A tryptophan sits in a nonpolar patch on the helices of the target, a Sel1 repeat family protein from Pseudomonadota. The binder is an antibody Fv, its heavy chain (HC) and light chain (LC) each numbered sequentially. Every structure and binding change here is computed, not measured.

Target: MRYIFAVTIISLLCFSGHARAADMMEQSSIYQANEHYNMGLQYYLGQGVERNYNEAVRHWHISAEEGHMDSQFMLGDMYYHGRGVEKDRRKSYAWFDTAAKQGFAQAGPARDKVVGQMDSLSLGQARLLAKEYFQKYAKP

Starting binder: VH: QVKLVQSGAEVKKPGASVKVSCKASGYTFTDYDMAWVRQAPGQGLEWIGEIDVEDGETNYAQKFQGRATMTADTSTSTVYMELSSLRSEDTAVYYCARGVFHGFFFDVWGQGTTVTVSS VL: DIQMTQSPSSLSASVGDRVTITCQASQDLSQRLNWYQQKPGKAPKLLIYYSSLLQSGVPSRFSGSGSGTDYTFTISSLQPEDIATYYCQQAFGTTRTFGGGTKVEIK

Predicted structure:
């Protein structure tokens, strides 16, 4: 946790009149998800660090599992191409579908492209996985 | 050395078509998108569209839908943009630009190709 | 379509001055906003992506900030080589839109 950003959390405390641990943890979680998204981009591009797709995926998993839709889209792309992870069309579909349902404009078309590369059995498995991902990782 | 090298200047009459090429080198061609952006004299940048060079899927700005056609040749690492039914307002410098993550940003640009449309 | 209003359209400043350029979108971009530099007769060059991240090799005097609809690009200490036109570009939707540009000159 970065102490410099504790000031941002203080404005939310004034709103409630009560300090709620859940509200403070939620704001800290949102901030940390954004930091992990940015670190993922830097590792993917090799900017400020040596390029490392495995580190990019690791950071994006942390942020995507907190509901960060841009990270969910990036994971969909990484599983589609097998960058930093073993290629997995079902996981690619599930991450793209989760991002699309959270309103990421390019995720729907990307998901539909993955559909064209799966047989009906694999697509059925992917749709079930996408329901699980949405329930677990979406933060509407 | 990531490089995008474009074909040379073109002079065309109204109603003609122009086809500009963009040859990529120094990276895995199919890992990135390619966009085309133009700039009329004294004007700002205008996005024309993009192509996913791996599968040939394209996305065009509404203004260019039906007039612009983008294609890719993975064997030569070359992208082409053809603009048909040229008008004088199509006079511009045409840039190719490498798109990262479905064209979220353009990290490498070609040198530009001047297209002049005059009668 | 997402409209981008960039201001000012031009400015003149002295070497060492702080320069600020703004870009306003017609809708929330969720930080999907980039900044490019274009020197006369040259292709554009990416400086900043995702609102605030510096492209590799870009001097630290360049910075970006903002969220929602309002974004700011700053040169902390203007240098002679910074004479250029600067463009913002949105990447929120399925299309891309550039701002109108800001021409920066040394007075």
């Amino acid at each position: 946790m970065r102490y410099i950003f504790a000031v941002t959390i203080i404005s939310l405390l004034c709103f409630s009149g009560h300090a709620r641990a859940a509200d403070m943890m939620e704001q800290s979680s949102i901030y940390q998800a954004n930091e992990h998204y940015n670190m993922g981009l830097q590792y993917y591009l090799g900017q400020g660090v040596e390029r490392n797709y495995n580190e990019a995926v690791r950071h994006w998993h942390i942020s995507a599992e907190e509901g960060h839709m841009d990270s969910q889209f990036m994971l969909g792309d990484m599983y589609y191409h097998g960058r930093g992870v073993e290629k997995d069309r079902r996981k690619s579909y599930a991450w793209f579908d989760t991002a699309a349902k959270q309103g990421f404009a390019q995720a729907g078309p990307a998901r539909d492209k993955v559909v064209g590369q799966m047989d009906s059995l694999s697509l059925g498995q992917a749709r079930l996985l996408a329901k699980e991902y949405f329930q677990k990782y979406a933060k509407p | 050395q990531v490089k995008l090298v474009q074909s040379g200047a073109e002079v065309k009459k109204p109603g003609a078509s122009v086809k500009v090429s963009c040859k990529a080198s120094g990276y895995t061609f199919t890992d990135y998108d390619m966009a085309w952006v133009r700039q009329a004299p004294g004007q700002g940048l205008e996005w024309i569209g993009e192509i996913d060079v791996e599968d040939g899927e394209t996305n065009y700005a509404q203004k260019f839908q039906g007039r612009a056609t983008m294609t890719a040749d993975t064997s030569t690492s070359t992208v082409y943009m053809e603009l048909s039914s040229l008008r004088s307002e199509d006079t511009a410098v045409y840039y190719c630009a490498r798109g990262v993550f479905h064209g979220f940003f353009f990290d490498v640009w070609g040198q530009g190709t001047t297209v002049t449309v005059s009668s | 379509d997402i409209q981008m209003t960039q201001s000012p359209s031009s400015l003149s400043a002295s070497v060492g001055d702080r320069v600020t350029i703004t870009c306003q979108a017609s809708q929330d971009l969720s930080q999907r906003l980039n900044w490019y530099q274009q020197k006369p007769g040259k292709a554009p060059k990416l400086l900043i992506y995702y609102s605030s991240l510096l492209q590799s090799g870009v001097p630290s005097r360049f910075s970006g900030s903002g969220s929602g609809t309002d974004y700011t690009f700053t040169i902390s200490s203007l240098q002679p080589e910074d004479i250029a036109t600067y463009y913002c570009q949105q990447a929120f939707g399925t299309t891309r839109t550039f701002g109108g540009g800001t021409k920066v000159e040394i007075k």

That tryptophan, target W60, meets HC F101 of CDR-H3. Nearby, HC D31 forms a salt bridge with target R83, as do HC D52 and D55 with target K113. Each round mutates the baseline, the best design so far.

## Round 1

Does HC V100L + F105V reduce affinity for the target?

Prediction: Yes, it reduces it.

In the baseline's CDR-H3, V100 grazes target L45 and F105 rests against it. The variant has no reliable pose, so its contacts are unknown. Valine may be too short to replace the ring, though either mutation could be responsible.

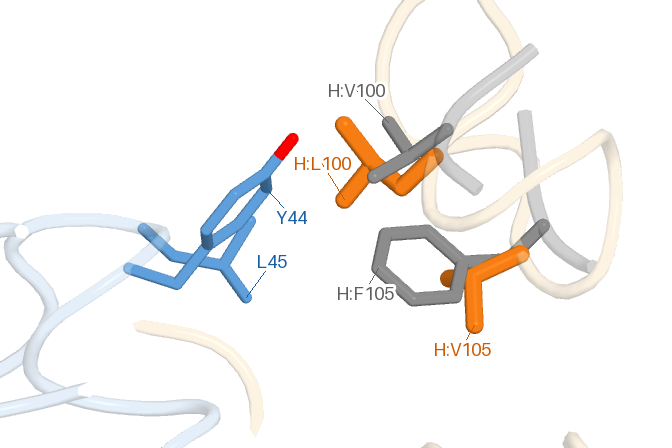
HC V100L + F105V near target Y44 and L45, with old side chains gray, new ones orange and target residues blue. Dashes in these pictures mark polar contacts in a single prediction; the description keeps to bonds found in a majority of the models.

## Round 2

For binding, is HC D55E + H102M an improvement or a regression?

Prediction: A regression.

HC H102 lies against target F73 and hydrogen-bonds to target D77 and, through its backbone, Q106. No dependable complex emerges. Glutamate keeps the charge that pairs HC D55 with target K113, whereas methionine lacks both histidine's ring and its hydrogen-bond donor, making it the likelier cause.

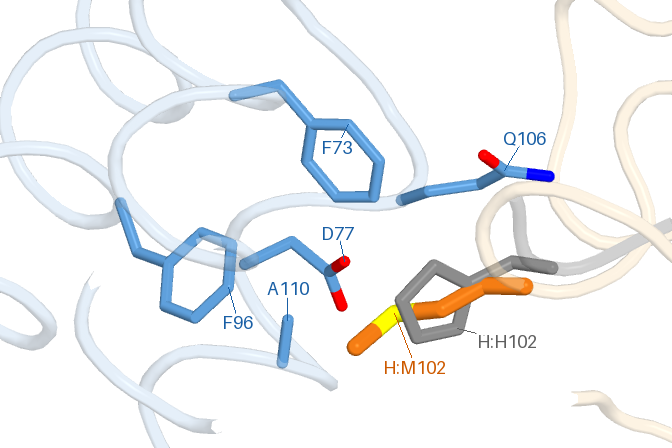
HC H102M with target F73, D77 and Q106.

## Round 3

How does HC F101Y + F105L change binding?

Prediction: It erodes binding.

HC F101 nestles among target L41, Y44, W60, M74 and D77, while HC F105 covers target L45. The new pose is uncertain. A hydroxyl in that largely nonpolar pocket could be costly, as could losing the ring at 105 again.

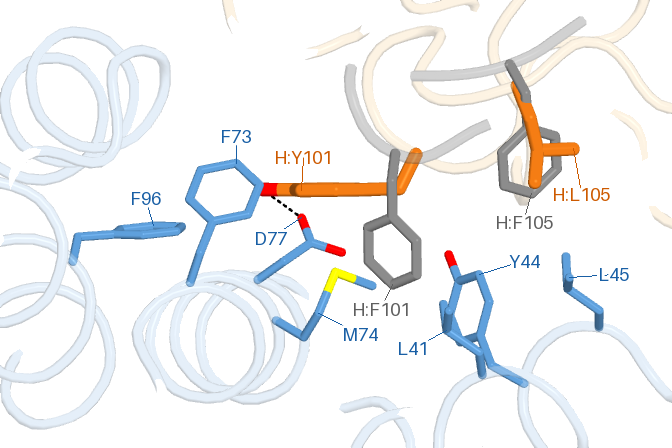
HC F101Y + F105L with target L41, Y44, L45 and M74.

## Round 4

Does LC L53I + T94S weaken binding?

Prediction: Yes, it weakens it sharply.

LC L53, in CDR-L2, touches target N38 and L41; LC T94, in CDR-L3, touches target A105. Isoleucine branches closer to the backbone, and serine drops a methyl group. Either might loosen the fit, but without a trustworthy pose the size of the loss is unexplained.

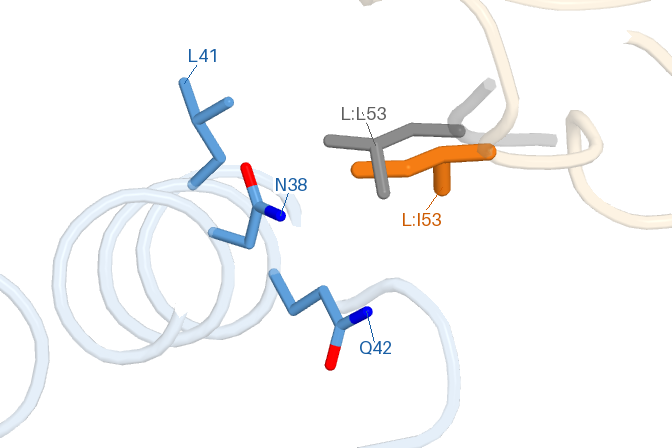
LC L53I with target N38, L41 and Q42.

## Round 5

Is HC F104V + LC L53I a step forward or back for binding?

Prediction: A large step back.

HC F104 fits against target F73, M74, F104 and Q106, a surface valine may be too short to reach. The variant cannot be placed reliably. Since LC L53I again removes the leucine beside target N38 and L41, it is also a suspect.

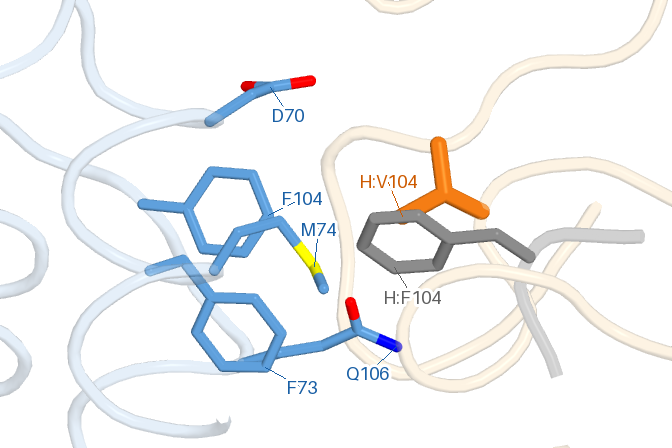
HC F104V with target F73, M74, F104 and Q106.

## Round 6

What does HC E54T + F104S do to binding?

Prediction: It erodes binding severely.

HC E54, in CDR-H2, only brushes target H81, so the well-packed HC F104 seems the greater loss. Small, polar serine is a poor match for the target's aromatic rings and methionine. This remains an inference, as no convincing pose is found.

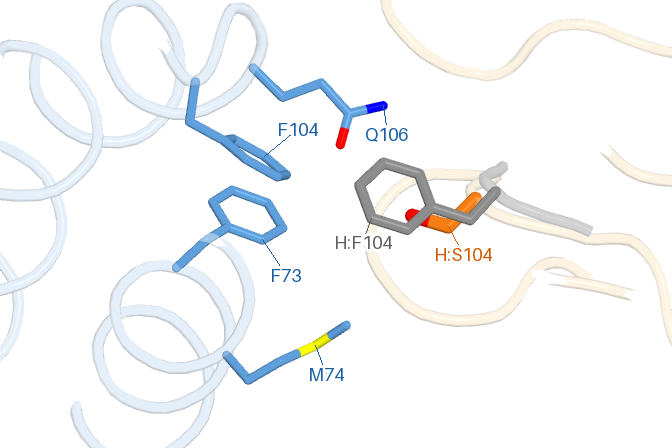
HC F104S with target F73, M74, F104 and Q106.

## Round 7

Does HC D33T + LC R96K lower affinity?

Prediction: No, it leaves it about the same.

HC position 33, in CDR-H1, makes no lasting target contact with either side chain. In CDR-L3, lysine keeps arginine's charge and its faint touch on target Q106. LC F92 gains a backbone hydrogen bond to target Q106, without evident benefit. The starting design remains the baseline.

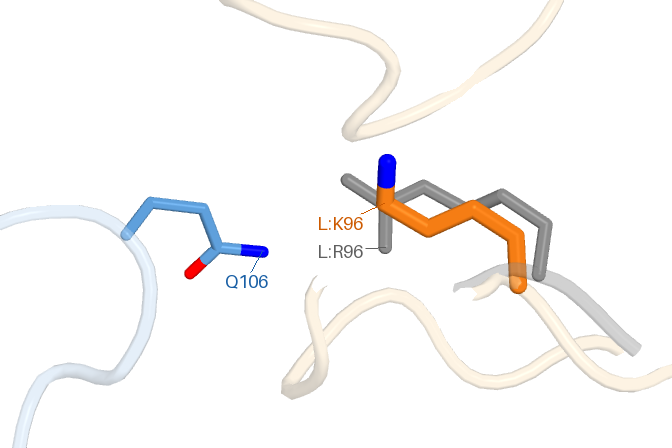
LC R96K beside target Q106.

## Round 8

For binding, is HC H102Y + LC T94L an improvement or a regression?

Prediction: An improvement.

Tyrosine retains histidine's packing on target F73 and hydrogen bond to target D77, while trading the backbone bond to target Q106 for packing. LC L94 keeps threonine's contact with target A105 and also reaches Q106. Both larger side chains plausibly cover more surface, and the pair enters the baseline.

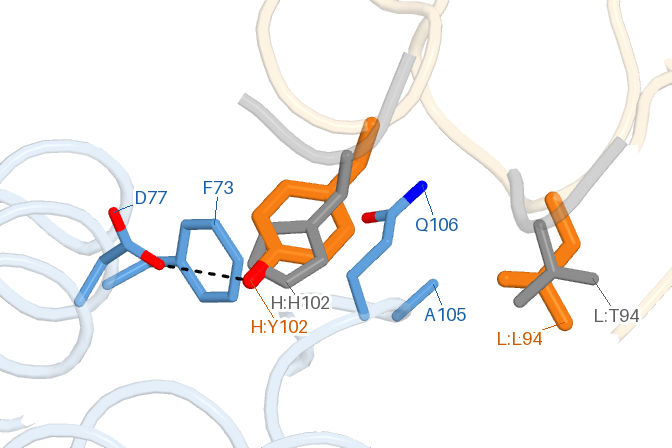
HC H102Y + LC T94L with target F73, D77, A105 and Q106.

## Round 9

How does LC Q31K + F92A affect binding?

Prediction: It boosts binding.

In CDR-L1, Q31 has no stable contact, and lysine just reaches target N34. LC F92 skims target A105 and Q106; alanine skims only A105. Meanwhile HC Y102 gains packing against target D77. Removing a bulky ring may let the loops settle, but these small shifts explain little. Both mutations are carried forward.

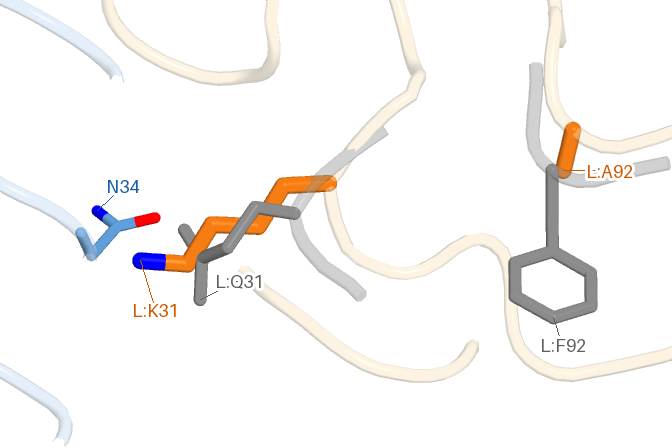
LC Q31K + F92A, with target N34 shown.

## Round 10

Does HC F101Y + LC L54I reduce affinity?

Prediction: Yes, it reduces it.

Tyrosine keeps target Y44 and M74, adds F73 and D77, and hydrogen-bonds to the F73 backbone, but loses L41 and W60. HC F104 also loses target M74. LC position 54 grazes target Q47 either way. As round 3 also allows, the hydroxyl may pull the ring from a better nonpolar seat.

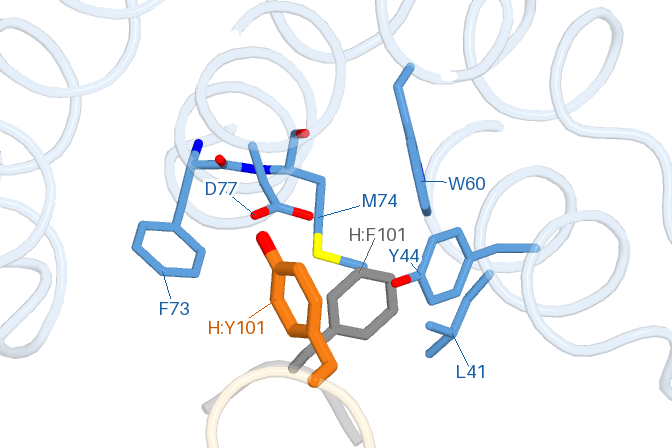
HC F101Y with target L41, Y44, W60, F73, M74 and D77.

## Round 11

Is HC D31W + LC Y49W an advance or a setback for binding?

Prediction: A major setback.

Tryptophan cannot make the salt bridge between HC D31 and target R83. At LC framework position 49, its larger ring may crowd target L45 and Q47, where tyrosine fits. No credible pose is available to separate the two effects.

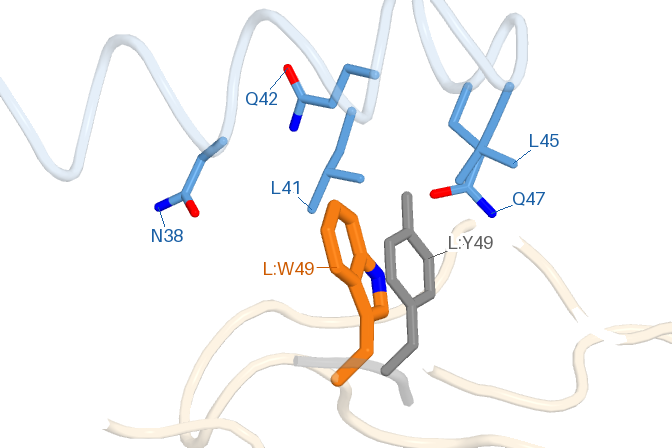
LC Y49W with target L41, L45 and Q47.

## Round 12

What effect does HC F104R + LC L53Q have on binding?

Prediction: It erodes binding greatly.

Arginine brings charge to the position facing target F73, M74 and F104. Glutamine replaces the leucine resting on target N38 with a polar group. The pose is unresolved, but both mutations plausibly sacrifice nonpolar packing.

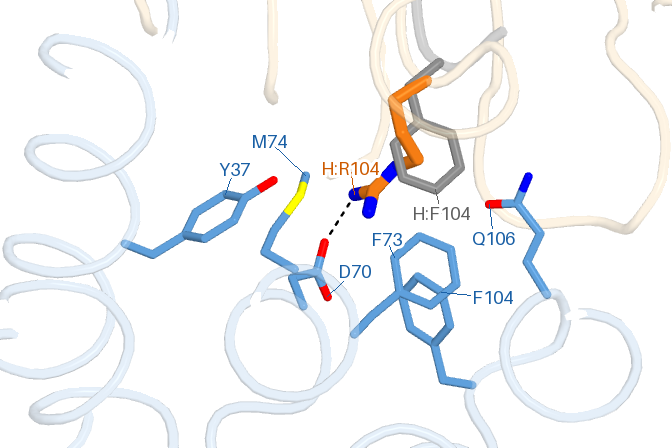
HC F104R with target D70, F73, M74 and F104.

## Round 13

Does LC Y49F + L54Y weaken binding?

Prediction: Yes, it weakens it.

LC F49 keeps tyrosine's contacts with target L45 and Q47 and adds L41, while LC Y54, like leucine, hardly reaches Q47. HC D31 even gains a backbone hydrogen bond to target Y44, a salt bridge to R51 and packing on Y53. These contacts do not explain the loss.

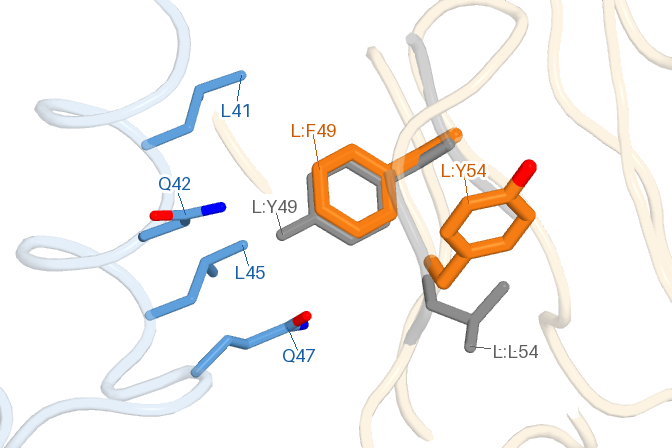
LC Y49F + L54Y with target L41, L45 and Q47.

## Round 14

For binding, is HC F104L + LC Q55Y an improvement or a regression?

Prediction: An improvement.

HC L104 keeps target F104 but gives up F73, M74 and Q106. In CDR-L2, LC Y55 packs against target Q47, replacing glutamine's hydrogen bond. HC Y32 gains packing on target Y44 and L45, and HC D31 a backbone hydrogen bond to Y44. LC Y49 loses target L45 and Q47, and LC G93 its backbone bond to target Q106.

The binder seems to reseat. Leucine may preserve nonpolar reach that valine, serine and arginine cannot, although neither mutation is tested alone. Both are kept.

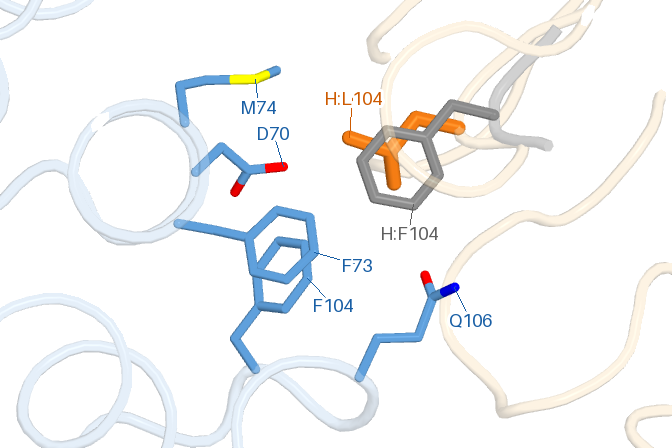
HC F104L with target F73, M74, F104 and Q106.

## What the target wants

The best design carries HC H102Y + F104L and LC Q31K + Q55Y + F92A + T94L. It has a confidently modelled interface and is predicted to bind far better than the start.

Final binder: VH: QVKLVQSGAEVKKPGASVKVSCKASGYTFTDYDMAWVRQAPGQGLEWIGEIDVEDGETNYAQKFQGRATMTADTSTSTVYMELSSLRSEDTAVYYCARGVFYGLFFDVWGQGTTVTVSS VL: DIQMTQSPSSLSASVGDRVTITCQASQDLSKRLNWYQQKPGKAPKLLIYYSSLLYSGVPSRFSGSGSGTDYTFTISSLQPEDIATYYCQQAAGLTRTFGGGTKVEIK

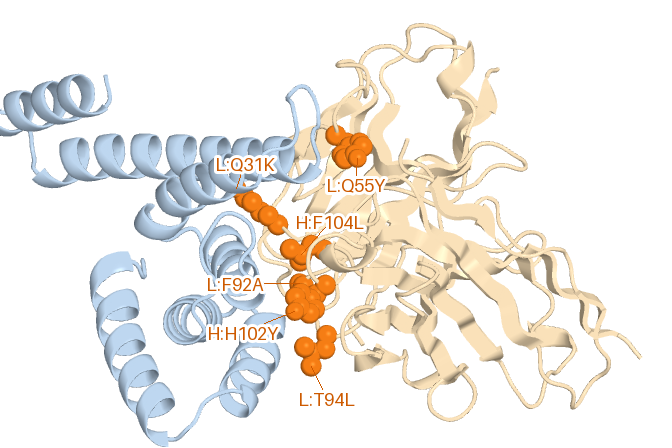
The final complex, with the target pale blue, the binder pale orange and mutated side chains as orange spheres.

The predictions favor a largely nonpolar CDR-H3: HC F101 against target Y44, W60 and M74, HC F105 over target L41 and L45, and leucine at HC 104 against target F104. HC 102 suits tyrosine, which both packs on target F73 and hydrogen-bonds to D77.

Around this core, the favored design pairs HC D31 and E54 with target R83, HC D52, D55 and E57 with target K113, and LC R32 with target D70. It retains LC Y49 and L53 beside target N38, and places LC Y55 against target Q47 and LC L94 against target A105 and Q106.

With the caveat that every mutation comes with a partner, the predictions argue against tyrosine at HC 101, methionine at HC 102, short or polar residues at HC 104, and smaller side chains at HC 105. They also discourage replacing HC D31, LC Y49 or LC L53.